A tyrosine on one of the target's helices, set among leucines and a phenylalanine, marks the site where a nanobody is modelled against an ENTH domain-containing protein from Pancrustacea. All structures and binding effects here are computed, not measured.

Target: MSTFIRRYAKYINEKAISYRTVAFDFCKVKRGKEDGTLRTMATDQLLKTLPVLQAQLDALLDFDCTANELTNGVINSAFMLLFRDLIRLFACYNDGIINLLEKYFEMNKKQITRVF

Starting nanobody: QVQLVESGGGSVQAGGSLRLSCAASGSTSGIIIMGWFRQAPGKEREGVAALAVFIGYAYYANSVKGRFTVSLDNAKNTVYLQMNSLKPEDTALYYCAALRFVSGSGQSYVIKYYWGQGTQVTVSA

Numbering runs sequentially along each chain, not by an antibody scheme. Each candidate edits the baseline, the best nanobody so far, and is compared with it.

## Candidate 1

In CDR2, Ala50 rests against target Leu101, Tyr104 and Phe105. In CDR3, Tyr109 touches target Pro51, Gln54 and Ala55 and hydrogen-bonds to Asp58. Does Ala50→Pro + Tyr109→His hurt binding?

Prediction: Yes, it hurts. No reliable pose emerges. Proline may distort the strand carrying position 50, though either edit could be responsible.

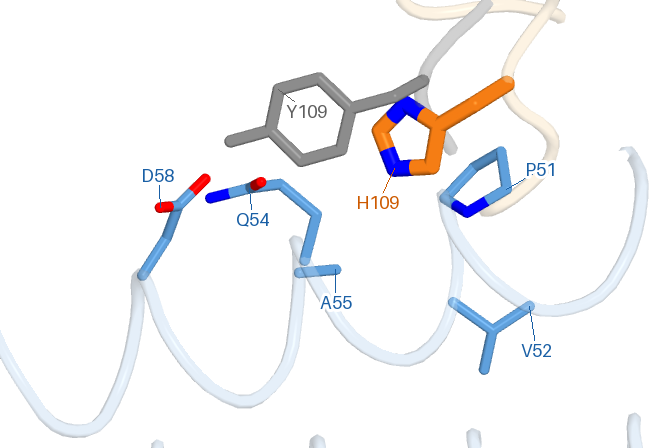
Tyr109→His near target Pro51, Gln54 and Asp58, with the old side chain gray, the new orange and target residues blue. Here and below, any dashes link polar atoms that lie close in one sampled model; a bond that most other predictions lack is treated as absent in the text.

## Candidate 2

Ile32 in CDR1 grazes target Gln54, Tyr93, Ile97 and Leu100; Ala50 faces target Leu101, Tyr104 and Phe105. Is Ile32→Glu + Ala50→Arg a stronger binder or a weaker one?

Prediction: Much weaker. The model finds no convincing placement. Both edits put charge near hydrophobic surface, where shedding water is probably costly.

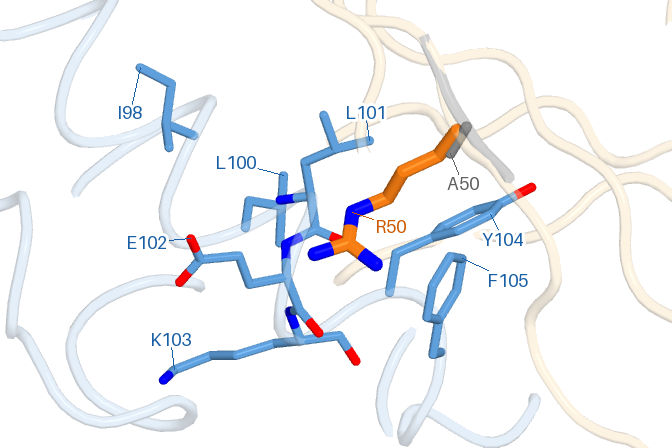
Ala50→Arg, overlaid on the baseline pose, near target Leu101, Tyr104 and Phe105.

## Candidate 3

Ala52 in CDR2 brushes target Ile97 and Leu101, while Tyr109 bonds to target Asp58. After Ala52→Arg + Tyr109→Val, does binding go down?

Prediction: Yes, steeply. The pose is again uncertain. Arginine may be too bulky and polar for alanine's place, and valine cannot make tyrosine's hydrogen bond.

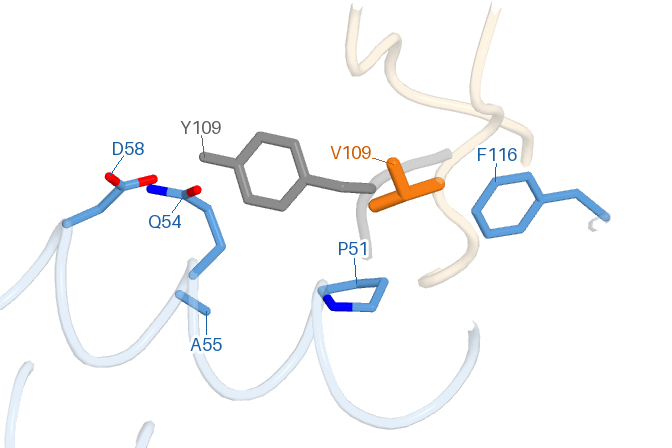
Tyr109→Val near target Pro51, Gln54 and Asp58.

## Candidate 4

Tyr59 in CDR2 lies on target Leu101, Glu102 and Phe105; Ile111 in CDR3 meets target Leu47 and Pro51. Tyr59→Arg + Ile111→Phe: keep, cut or indifferent?

Prediction: Keep; binding improves greatly, and this becomes the baseline. Arg59 retains tyrosine's contacts and adds salt bridges to target Glu102 and Glu106. Phe111 reaches target Leu47, Leu50, Leu100 and Phe116, and binder Tyr57 gains a hydrogen bond to target Glu102. Charge pairing and fuller hydrophobic packing could both contribute.

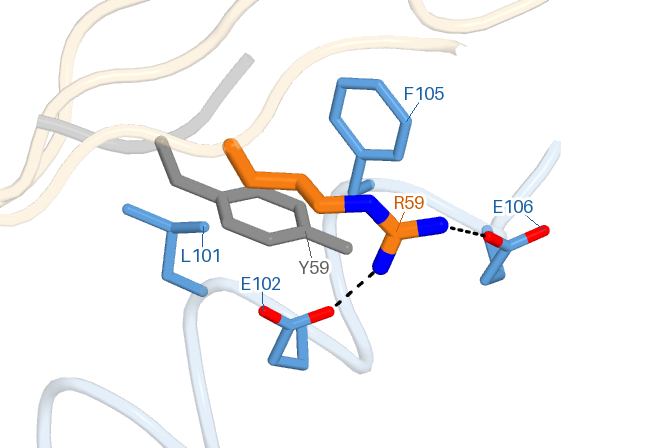
Tyr59→Arg near target Glu102, Phe105 and Glu106.

## Candidate 5

In CDR3, Gly106 has no lasting target contact, and Tyr113 leans on target Tyr104 and Ile112. Does Gly106→Tyr + Tyr113→Asn hurt binding?

Prediction: No, it helps, and both edits carry forward. Asn113 keeps both neighbours and hydrogen-bonds to target Tyr104, while the new Tyr106 finds no steady partner. Framework Glu44 also bonds to target Asn108. The added polar contacts may explain the gain.

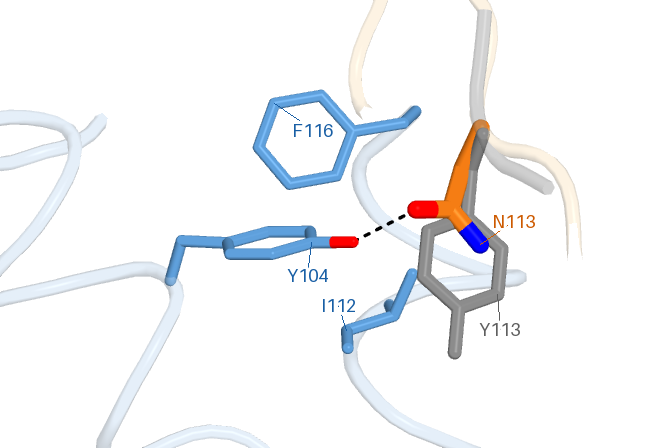
Tyr113→Asn near target Tyr104 and Ile112.

## Candidate 6

Leu51 in CDR2 skims target Leu101. Ala97 in CDR3 has only light side-chain contact with target Tyr104. Is Leu51→Ile + Ala97→Leu stronger or weaker?

Prediction: Weaker. Ile51 stays marginal and Leu97 presses against target Tyr104, but binder Glu44 loses target Asn108. The extra bulk may nudge the framework away.

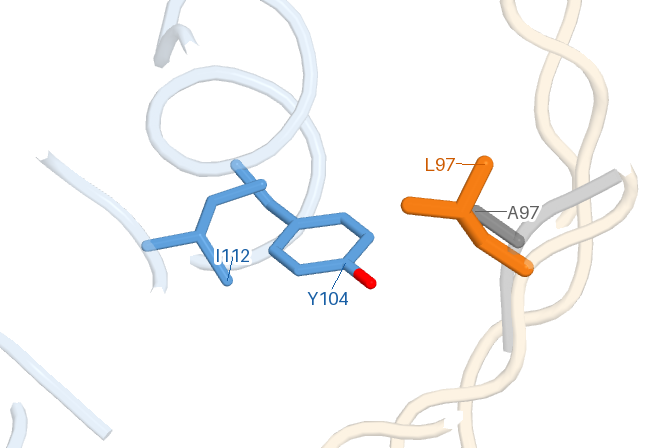
Ala97→Leu near target Tyr104 and Ile112.

## Candidate 7

Ile32 grazes target Tyr93, Ile97 and Leu100, and Gln107 in CDR3 just reaches target Glu14. After Ile32→Tyr + Gln107→Tyr, does binding go down?

Prediction: Yes, it drops. Tyr32 settles on target Ile97 and Leu100, and Tyr107 makes a backbone hydrogen bond with target Phe116. However, the pose shifts, separating framework Phe37 and Glu44 from target Ile112 and Asn108. Accommodating the rings apparently costs more than it returns.

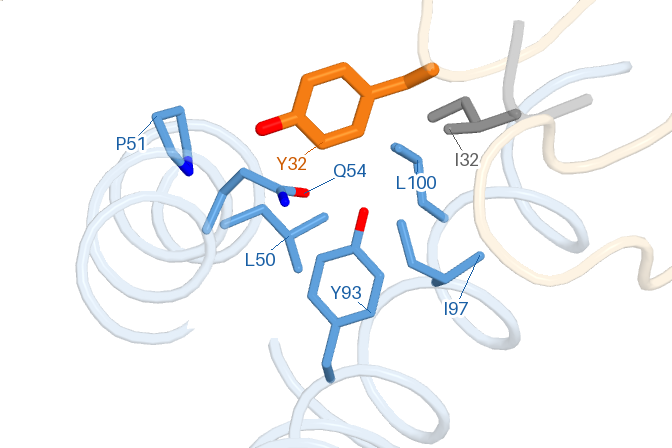
Ile32→Tyr near target Tyr93, Ile97 and Leu100.

## Candidate 8

Tyr57 in CDR2 covers target Ile98 and Leu101 and hydrogen-bonds to Glu102; Arg59 pairs with target Glu102 and Glu106. Tyr57→Ala + Arg59→Tyr: keep, cut or indifferent?

Prediction: Cut; binding worsens sharply. Ala57 scarcely reaches target Leu101, Tyr59 packs without salt bridges, and the nanobody moves. Losing both side chains' polar links to the glutamates probably matters.

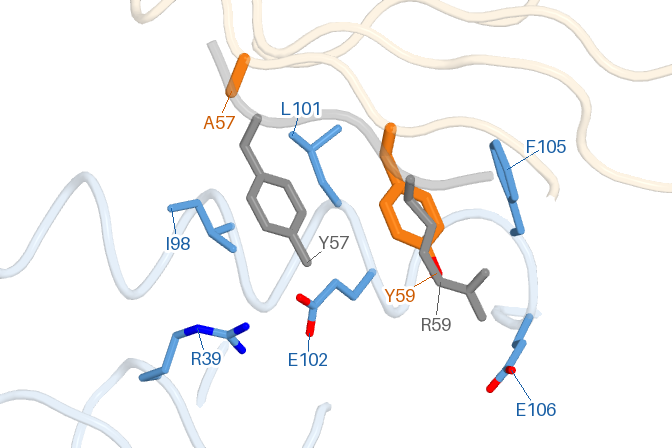
Tyr57→Ala + Arg59→Tyr near target Ile98, Leu101, Glu102 and Glu106.

## Candidate 9

Ile33 in CDR1 nestles against target Leu100, Leu101 and Tyr104; Phe101 in CDR3 lies on target Leu50, Pro51 and Gln54. Does Ile33→Phe + Phe101→Asp hurt binding?

Prediction: Yes, it hurts. Phe33 keeps the same partners, Asp101 makes no stable contact, and several framework contacts disappear. Crowding at binder position 33 is as plausible a cause as the lost ring.

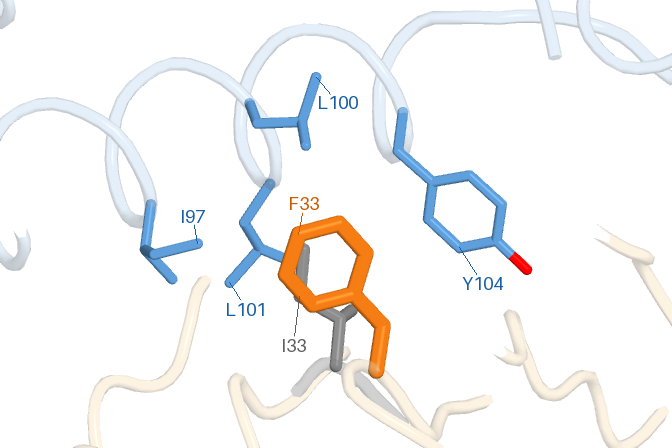
Ile33→Phe near target Leu100, Leu101 and Tyr104.

## Candidate 10

Ile32 sits loosely by target Tyr93, Ile97 and Leu100, and Tyr57 bonds to target Glu102. Is Ile32→Leu + Tyr57→Phe stronger or weaker?

Prediction: Weaker. Leu32 remains peripheral. Phe57 still covers target Ile98 and Leu101 but loses Glu102, which suggests the hydroxyl is useful, though it is not tested alone.

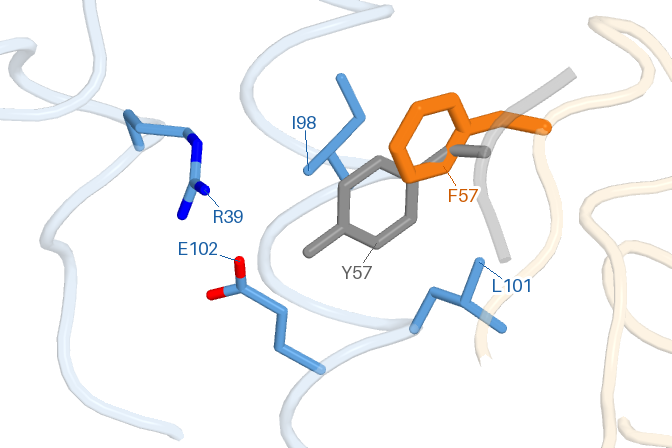
Tyr57→Phe near target Ile98, Leu101 and Glu102.

## Candidate 11

In CDR3, Val102 has no steady partner, and Gln107 lightly touches target Glu14. After Val102→Gly + Gln107→Arg, does binding go down?

Prediction: No, it goes up, giving a new baseline. Arg107 forms a salt bridge with target Glu14 and lies along Ile17 and Ala55. Binder Tyr106 now hydrogen-bonds to that same glutamate. Gly102 has no steady contact but may help the loop bend into place.

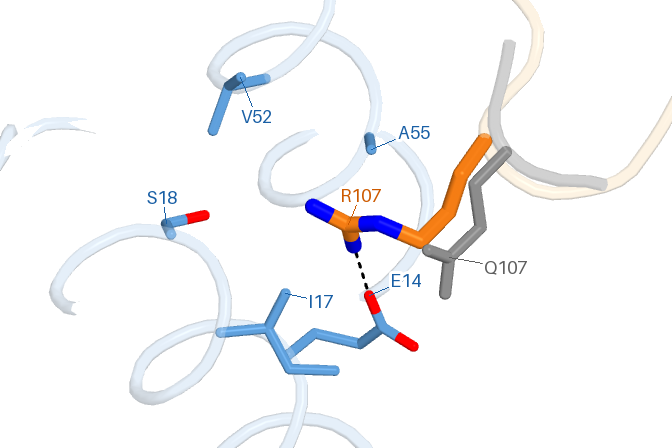
Gln107→Arg near target Glu14, Ile17 and Ala55.

## Candidate 12

Phe101 and Tyr109 both rest on target Pro51 and Gln54, with Tyr109 also bonded to target Asp58. Phe101→Glu + Tyr109→Arg: keep, cut or indifferent?

Prediction: Indifferent; binding is about flat, so the baseline stays. Both new side chains only graze the target, and binder Tyr106 loses target Glu14. The contacts do not explain this tolerance, but it suggests neither ring is indispensable here.

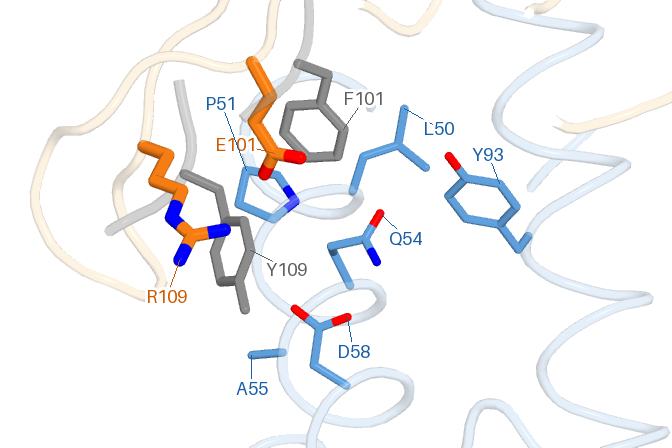
Phe101→Glu + Tyr109→Arg near target Pro51, Gln54 and Asp58.

## Candidate 13

Arg107 pairs with target Glu14, and Phe111 sits among target Leu47, Leu50, Pro51, Leu100 and Phe116. Does Arg107→Val + Phe111→Ile hurt binding?

Prediction: Yes, severely. Val107 has no salt bridge. Ile111 keeps only target Leu47 and Phe116 from that cluster, and binder Tyr57 loses target Glu102. A new backbone hydrogen bond from Ile111 to target Arg114 apparently cannot compensate.

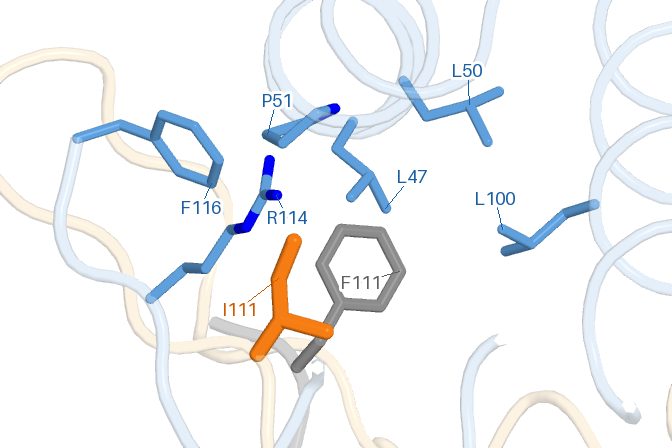
Phe111→Ile near target Leu47, Leu50, Leu100 and Phe116.

## Candidate 14

Arg59 bridges target Glu102 and Glu106, while Ala97 sits close to target Tyr104. Is Arg59→Thr + Ala97→Leu stronger or weaker?

Prediction: Weaker. Thr59 touches target Leu101 and Phe105 but neither glutamate. Leu97 meets target Tyr104, while binder Asn113 loses target Ile112. Lost charge pairing is a likely cause, although Leu97 also features in the weaker candidate 6.

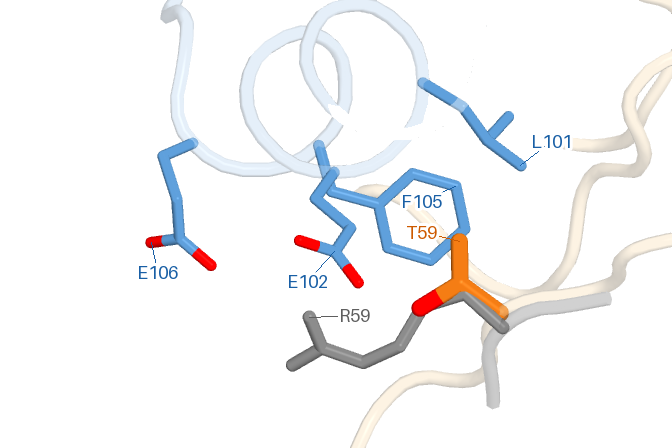
Arg59→Thr near target Glu102, Phe105 and Glu106.

## Candidate 15

Ala52 brushes target Ile97 and Leu101, and Tyr57 spans target Ile98, Leu101 and Glu102. After Ala52→Gly + Tyr57→Ser, does binding go down?

Prediction: Yes, a long way. Both smaller residues hardly reach the target. Serine has a hydroxyl, but seems too short to deliver it to target Glu102 or to cover the hydrophobic surface. Glycine may also loosen CDR2.

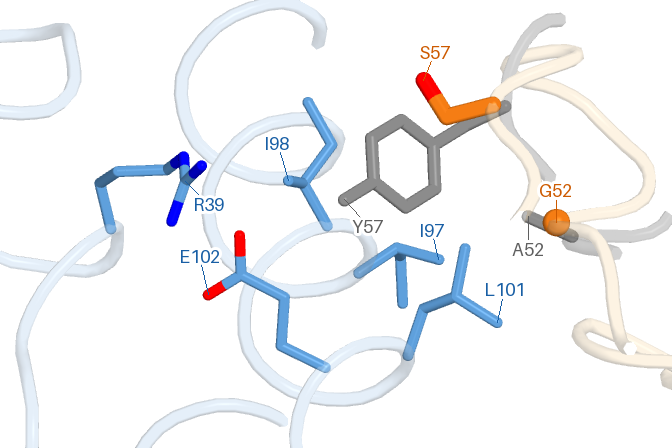
Ala52→Gly + Tyr57→Ser near target Ile97, Ile98, Leu101 and Glu102.

## Candidate 16

Phe101 touches target Leu50, Pro51 and Gln54; Phe111 occupies the cluster around target Leu47, Leu100 and Phe116. Phe101→Leu + Phe111→His: keep, cut or indifferent?

Prediction: Cut; binding worsens. The binder's Leu101 retains only target Leu50. His111 hydrogen-bonds to the backbone of target Leu47 but loses Leu50, Leu100 and Phe116. A smaller, polar ring probably suits this greasy hollow less well.

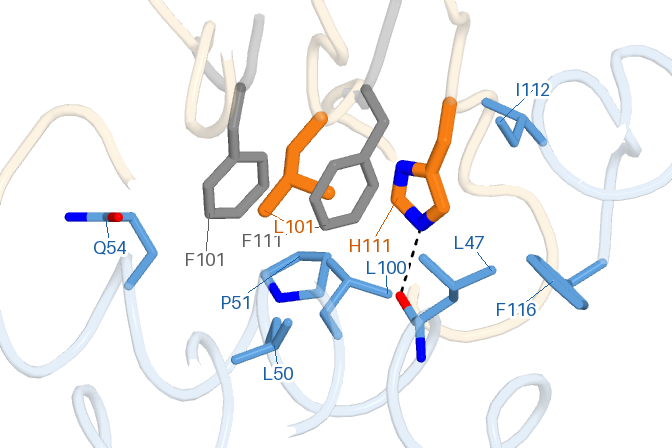
Phe101→Leu + Phe111→His near target Leu47, Leu50, Pro51 and Leu100.

## What the target wants

Candidate 11 is the best design, with a confidently modelled interface and predicted binding far stronger than at the start. It carries Tyr59→Arg + Val102→Gly + Gly106→Tyr + Gln107→Arg + Ile111→Phe + Tyr113→Asn.

Final nanobody: QVQLVESGGGSVQAGGSLRLSCAASGSTSGIIIMGWFRQAPGKEREGVAALAVFIGYARYANSVKGRFTVSLDNAKNTVYLQMNSLKPEDTALYYCAALRFGSGSYRSYVFKNYWGQGTQVTVSA

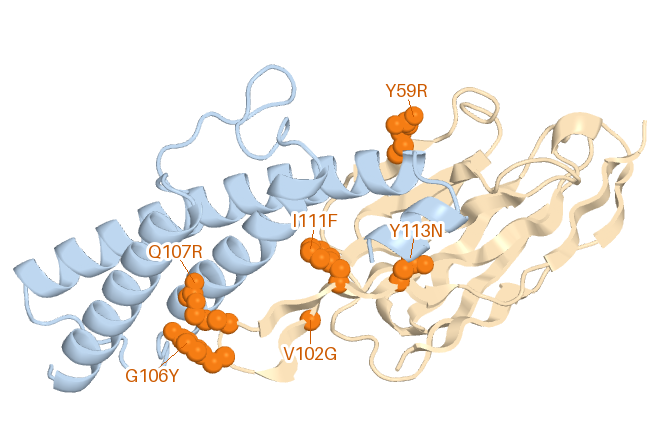
The final complex, with the target pale blue, the binder pale orange and side chains that differ from the start as orange spheres.

The predictions favor a hydrophobic centre with polar anchors around it, though paired edits leave individual contributions uncertain. Binder Ile33 and Leu99 cover target Leu100 and Tyr104, Phe37 and Asn113 also meet that tyrosine, and a large nonpolar ring at binder position 111 fills the hollow beside target Leu47, Leu50 and Phe116.

At the acidic edges, they favor arginine at binder position 59 for target Glu102 and Glu106, and at 107 for target Glu14. Binder position 57 appears to need tyrosine, whose ring covers target Ile98 and Leu101 while its hydroxyl reaches Glu102. Binder positions 101 and 109 look more negotiable.

The predictions argue against shrinking binder positions 57 and 111, removing either arginine anchor, adding bulk at 33 or 97, and placing proline at 50 or charge at 32, 50 or 52.